The target is an HTH tetR-type domain-containing protein from Desulforamulus.

Target sequence: MNISGLKFGFRKFTIDDIATDLGISKKTVYKHFESKRQIISELIEMHVAMEINKTSEAMQTEGSWEEKFKRVIINEIRETPDWLLEELMRYFPEEWKKTRAIGDFKRQQINKLIKQGIATGDIRPDVNLAIIDLAIAKVVDSAFNFQFLKEHDLSLSQVIDEIEKLFLYGIMKRN

Starting nanobody, numbered sequentially along the chain: DVQLVESGGGLVQPGGSLRLSCAASESIFRSNSMAWYRQGPGEQRELVAVIMRNGNTVYADSVKGRFTISRDNAKNMVYLLMSNLRPEDTAVYYCNRLGGDPWGQGTQVTVSS

In silico complex, binder last:
Amino acid sequence: MNISGLKFGFRKFTIDDIATDLGISKKTVYKHFESKRQIISELIEMHVAMEINKTSEAMQTEGSWEEKFKRVIINEIRETPDWLLEELMRYFPEEWKKTRAIGDFKRQQINKLIKQGIATGDIRPDVNLAIIDLAIAKVVDSAFNFQFLKEHDLSLSQVIDEIEKLFLYGIMKRN
Amino acid sequence: DVQLVESGGGLVQPGGSLRLSCAASESIFRSNSMAWYRQGPGEQRELVAVIMRNGNTVYADSVKGRFTISRDNAKNMVYLLMSNLRPEDTAVYYCNRLGGDPWGQGTQVTVSS
């Protein structure tokens, strides 16, 4: 079960919803889980593992550093409603904290790609990796400001797209 | 209060094997996926393997087919069986839950002829 498939969000789904989705009885669900929060925790951990695997596969697929860069930053955020992410962050902070592993792993891969691009001459040789890593982390973290997004009629995916462009155009070697 | 204790590291020749162990407190282990990470000289800590509570596993591409992560839920233990070791596997190895903090001391693995 993907987190983007939660019809009514993390707060309103029921044990009946889970049992139906998995094709098992409520008794079987309770046999394996003590609480709704434990179910949410398991769903989030499955999602994290899946995203890490997708990111690893994206790194192994043939392509230029730029093609790999774009594949690595593609993520479920573009497919997940903003209200669902906001609900997770606000009401399930420990589960939200687990999702940091996705971002951390992606940044680790991006740092490897930048090193490769410098070596091939596709990226400006004066790029400072520590500064870029810090900037990416801070800008992406700040983008999860749903008050700001609502005030400016922006989606999270729109903000991530603009951040991607800013960094990509800023580090690429110019003709 | 000790929360994570990694052990089983050592000096091994290329092609050799080691089995790492991690004892975790129940608060870290219970209801969590567990992972092994490593940090080589002058490098950032990187994810090596994940094992979910249900036993499902995910591996970094650099270790697929050579490393096996496992867990013993009754003992709150996580293991990493490392085979066909290479010099680039030299690192301090750490275990933790996903998204975890704090970290243990780690265990040093050195692959050298």

The structures and binding effects described here all come from a model, and none is an experimental finding.

## Threonine at 99

What happens when the binder's CDR3 takes G to T at position 99? The candidate is a better predicted binder. Glycine only grazes the target's K97, whereas threonine rests against K97 and K98, probably using the hydrocarbon stems of these lysines. Elsewhere, the backbone of binder Y59 gains a hydrogen bond to target S56, and binder A60 meets target F105. This candidate becomes the parent sequence.

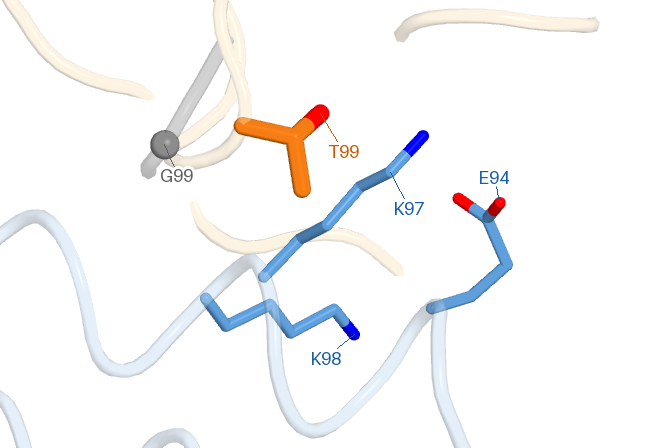
G to T at position 99 near target E94, K97 and K98, with the old side chain gray, the new one orange and target residues blue. These views use one predicted model apiece and draw its polar contacts as dashes; a bond that most other predictions lack is treated as absent in the text.

## Leucine at 59

How does Y to L at position 59, in CDR2, fare? It underperforms the parent sequence in silico and is dropped. The backbone hydrogen bond to target S56 fades to a faint contact. Leucine has the same backbone atoms as tyrosine, so the side chain presumably affects how this stretch sits.

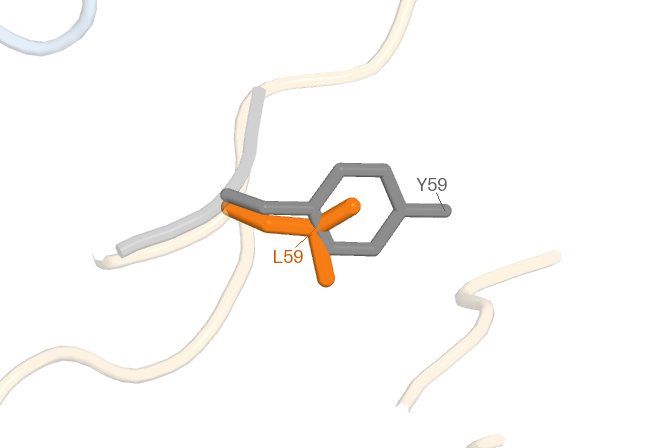
Y to L at position 59, with no target residue close enough to draw.

## Positions 32, 52 and 58

What if N to H at position 32 in CDR1 joins M to V at position 52 and V to Y at position 58 in CDR2? The candidate is far less likely to bind, by the model, and is discarded. In the parent sequence, binder N32 skims target E45 and K98, M52 lies against target E45, M46 and A49, and V58 against target A49, I52 and N53. The model cannot place the edited binder reliably, and no single edit can be blamed.

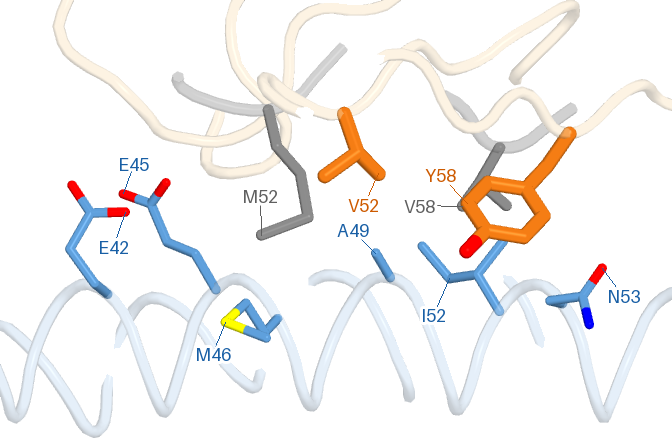
V to Y at position 58 and M to V at position 52, with target E42, E45, M46, A49, I52 and N53.

## Isoleucine at 59

What about Y to I at position 59? The edit is predicted to be strongly deleterious and is not kept. Where tyrosine supports a backbone bond to target S56, isoleucine leaves no dependable model of the complex. Like leucine, it is purely aliphatic, which may suit this position poorly.

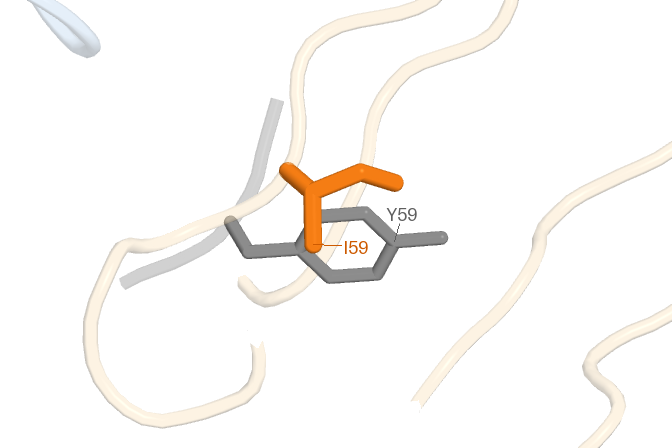
Y to I at position 59, with no target residue within drawing range.

## Alanine at 58

What follows from V to A at position 58? The candidate is far superior by the score and becomes the parent sequence. Alanine keeps valine's contacts with target A49 and I52 but releases N53, which now hydrogen bonds to the backbone of binder T57. Binder D61 also reaches target S56, and binder L98 reaches target E45, although framework E46 and L47 lose their hold on target Q108. The smaller side chain probably lets the binder's backbone settle closer to the helix.

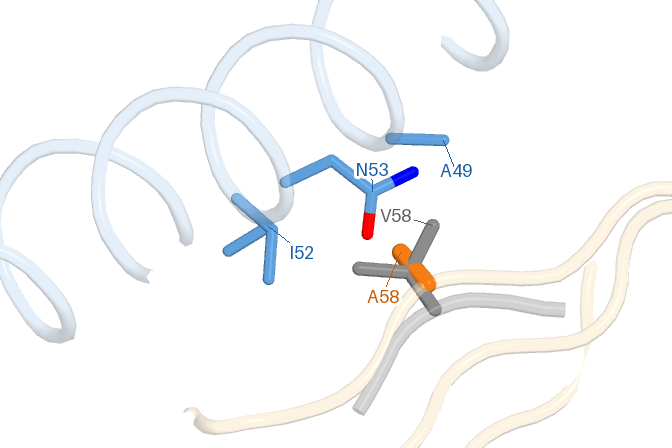
V to A at position 58 beside target A49, I52 and N53.

## Alanine at 53

What does R to A at position 53, in CDR2, do? It is predicted to be neutral, and the parent sequence keeps arginine. R53 forms a salt bridge with target E42 and a hydrogen bond to the backbone of target H32, while alanine makes no lasting contact. Perhaps those bonds barely repay the cost of stripping water from charged groups.

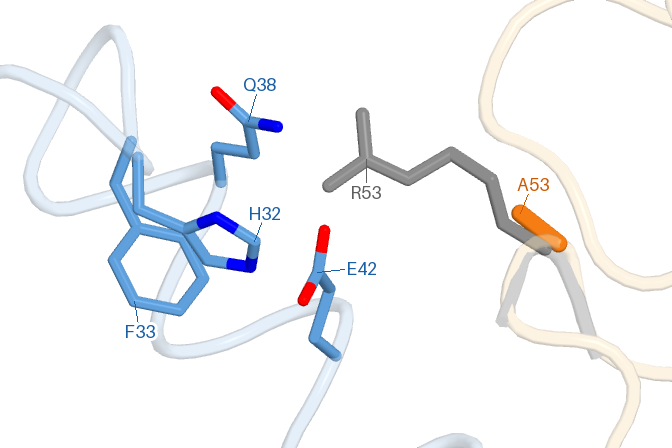
R to A at position 53, with target H32, F33, Q38 and E42.

## Positions 33, 52 and 54

How do S to A at position 33, M to P at position 52 and N to I at position 54 work together? The candidate outperforms the parent sequence in silico and replaces it. In CDR1, A33 gives up serine's side-chain hydrogen bond to target E45 but keeps the backbone bond and close contact. In CDR2, P52 touches target M46 and A49, where methionine touches E45 and M46. I54 finds the target's loop residue F33, whereas asparagine has no stable partner. Binder S31 also gains a hydrogen bond to target Q38. Better nonpolar packing is a plausible explanation, but the credit belongs to the set.

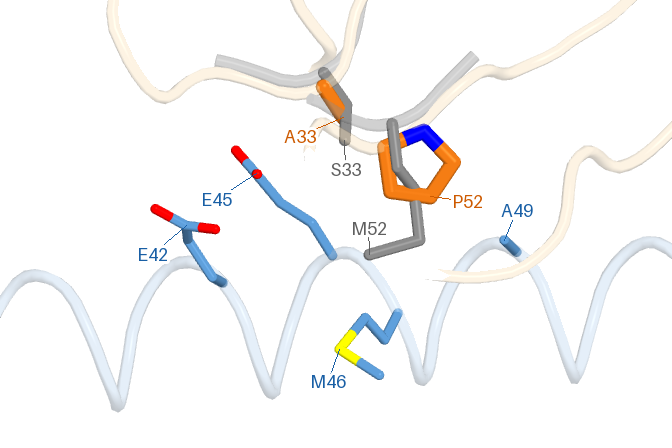
M to P at position 52 and S to A at position 33, with target E42, E45, M46 and A49.

## Arginine at 98

What comes of L to R at position 98, in CDR3? The result is a much poorer predicted binder, and leucine stays. Leucine nestles against target E45 and V48. Arginine keeps V48, forms a salt bridge with E45 and bonds to the backbone of target K98. Yet binder A33 loses its backbone bond to E45, and binder P52 and T99 part from target M46 and K97, respectively. The long, charged side chain seems to buy its contacts by unsettling others.

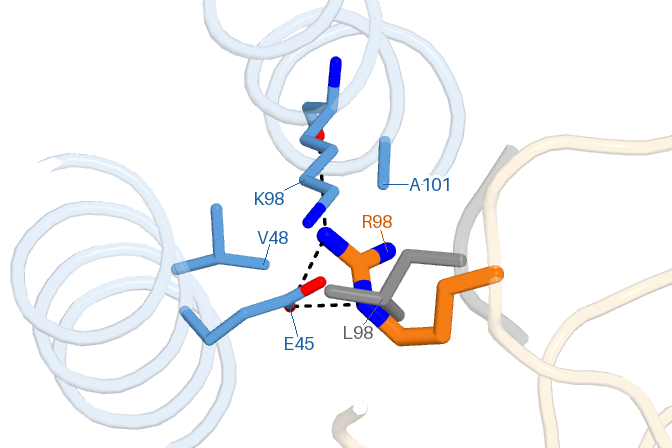
L to R at position 98 among target E45, V48, K98 and A101.

## Positions 33, 52 and 55

Suppose we combine A to I at position 33, P to S at position 52 and, also in CDR2, G to F at position 55: what then? The candidate is far inferior by the score and is set aside. The binder docks differently. I33 trades target E45 for E42 and M46, and S52 leaves target M46 and A49 to hydrogen bond with E42. F55 only brushes target I24 and T28, much as glycine brushes M46. Added bulk may force the move, though the edits cannot be separated.

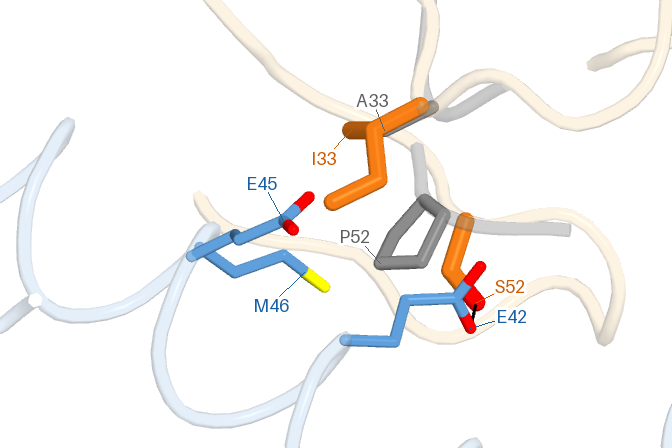
P to S at position 52 and A to I at position 33 near target E42, E45 and M46, with the old binder laid onto the new pose.

## Isoleucine at 99

Does T to I at position 99 make a difference? The candidate is about equally likely to bind, by the model, so threonine remains. Isoleucine retains target K97 and K98 and extends to R100 and A101. The extra reach brings no evident gain, which suggests that a modest side chain does the job and threonine's hydroxyl is dispensable.

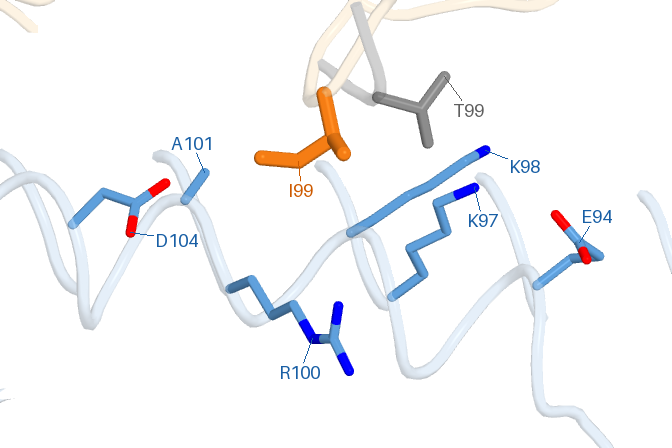
T to I at position 99, with target E94, K97, K98, R100, A101 and D104.

## Tyrosine at 58

How is A to Y at position 58 received? It is predicted to be severely deleterious and is rejected. Alanine fits against target A49 and I52, but with tyrosine the model finds no trustworthy placement. The ring is probably too large, and may also have contributed when tyrosine accompanied the edits at 32 and 52.

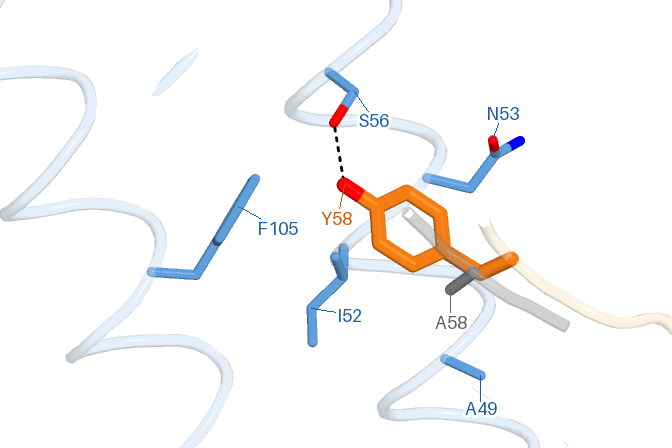
A to Y at position 58, with target A49, I52, N53, S56 and F105.

## Positions 31, 54 and 58

Where do S to V at position 31, I to H at position 54 and A to Q at position 58 lead? The candidate underperforms badly in silico and is not adopted. V31 loses serine's bond to target Q38 and scarcely reaches E45. H54 exchanges target F33 for a hydrogen bond to E42, and Q58 exchanges target I52 for N53. Binder V50 and K64 gain contacts, but binder L47 loses target F105, and P52 loses target M46 and A49. The combined damage may lie in this lost nonpolar packing.

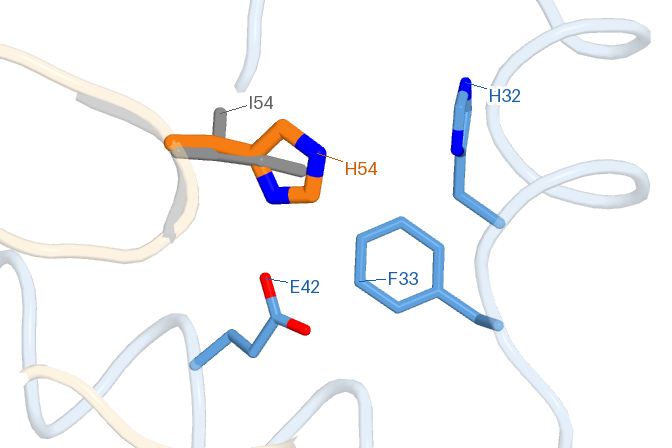
I to H at position 54, with target H32, F33 and E42.

## Valine at 58

What does A to V at position 58 do in the present parent sequence? The candidate is inferior by the score, so alanine stays. Valine adds target N53 to A49 and I52, but binder T57 loses its backbone bond to N53, and binder P52 comes away from target M46 and A49. Even a little extra bulk appears to prop the surfaces apart.

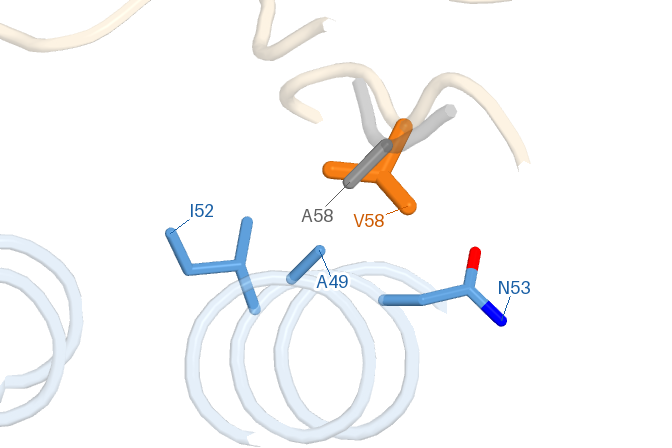
A to V at position 58 beside target A49, I52 and N53.

## Asparagine at 59

And Y to N at position 59? The edit is predicted to be neutral and is not carried forward. Both residues make backbone hydrogen bonds to target N53 and S56, so the ring seems unnecessary. Tyrosine and asparagine share a polar tip that leucine and isoleucine lack, although those two were tried in an earlier parent sequence and the contacts do not explain the preference.

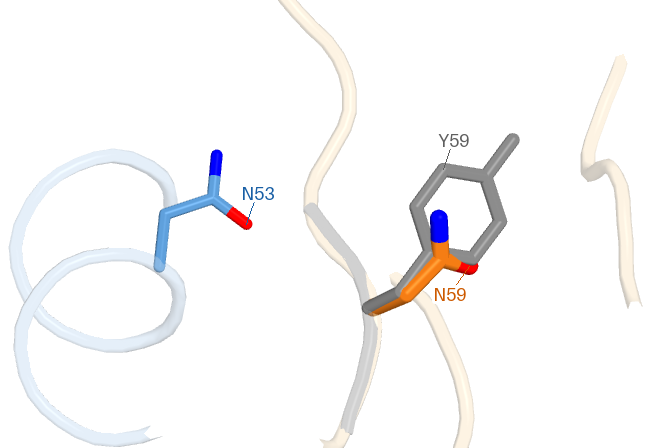
Y to N at position 59 near target N53.

## Glutamate at 33

What is the effect of A to E at position 33? The candidate is less likely to bind, by the model, and alanine is retained. The backbone bond and contact with target E45 survive, but two negative charges now sit close together and probably repel. Binder P52, R53 and L98 pick up contacts, while binder S31 loses target Q38 and framework R45 loses its backbone bond to target Q108.

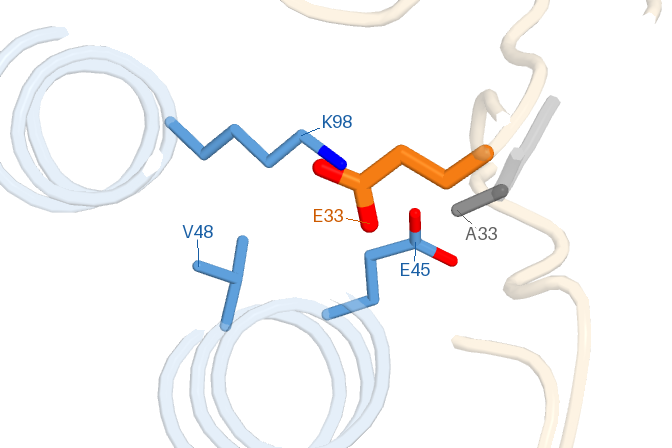
A to E at position 33, with target E45, V48 and K98.

## Positions 53, 57 and 58

What do we get from R to Q at position 53, T to V at position 57 and A to T at position 58? This is a far poorer predicted binder, and the parent sequence stands. Q53 still touches target E42 but lacks arginine's salt bridge and its bond to target H32. V57 loses the backbone bond to target N53, and T58 swaps target I52 for N53. Framework contacts rearrange, breaking binder E46's salt bridge to target K112, and binder P52 leaves target M46. Since removing arginine alone was neutral earlier, suspicion falls on 57 and 58, without proof against either.

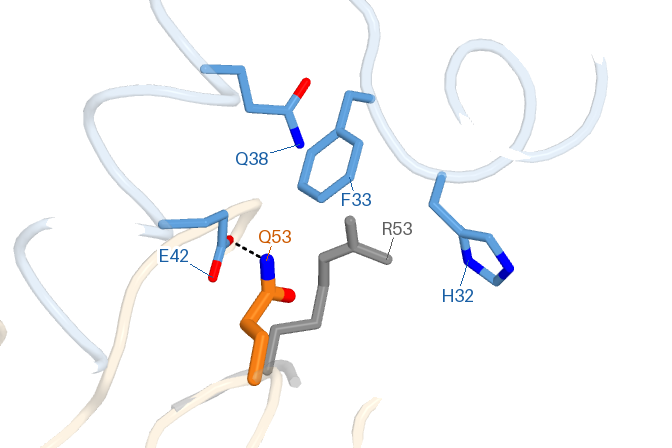
R to Q at position 53, with target H32, F33, Q38 and E42.

## What the predictions favor

The best design carries A33, P52, I54, A58 and T99. It is a far better predicted binder than the start, with a confidently modelled interface.

Final sequence: DVQLVESGGGLVQPGGSLRLSCAASESIFRSNAMAWYRQGPGEQRELVAVIPRIGNTAYADSVKGRFTISRDNAKNMVYLLMSNLRPEDTAVYYCNRLTGDPWGQGTQVTVSS

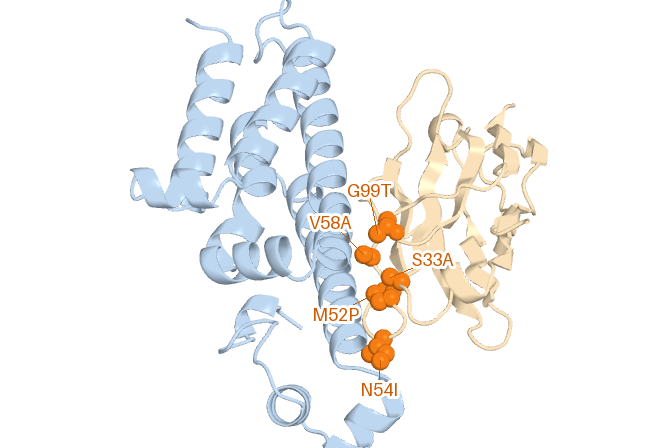
The final complex, with the target pale blue, the binder pale orange and side chains that differ from the start as orange spheres.

The predictions favor a close fit along the target's helical surface from E45 to Q60. The clearest preference is for alanine at binder position 58, facing target A49 and I52, which apparently allows binder T57 and Y59 to form backbone bonds with target N53 and S56. At 59, tyrosine or asparagine serves.

As a set, binder A33, P52 and I54 suit target E45, M46 and A49, and F33, respectively. CDR3 does well with leucine at 98 against target V48 and threonine or isoleucine at 99 against target K97 and K98. In the framework, L47 and A60 cover target F105 and E46 pairs with target K112, though these positions were never edited.

The model disfavors bulk at binder position 58, leucine or isoleucine at 59, negative charge at 33 and arginine at 98. Salt bridges alone are a poor guide here: the one from binder R53 appears dispensable, and the one from R98 comes with a large predicted loss.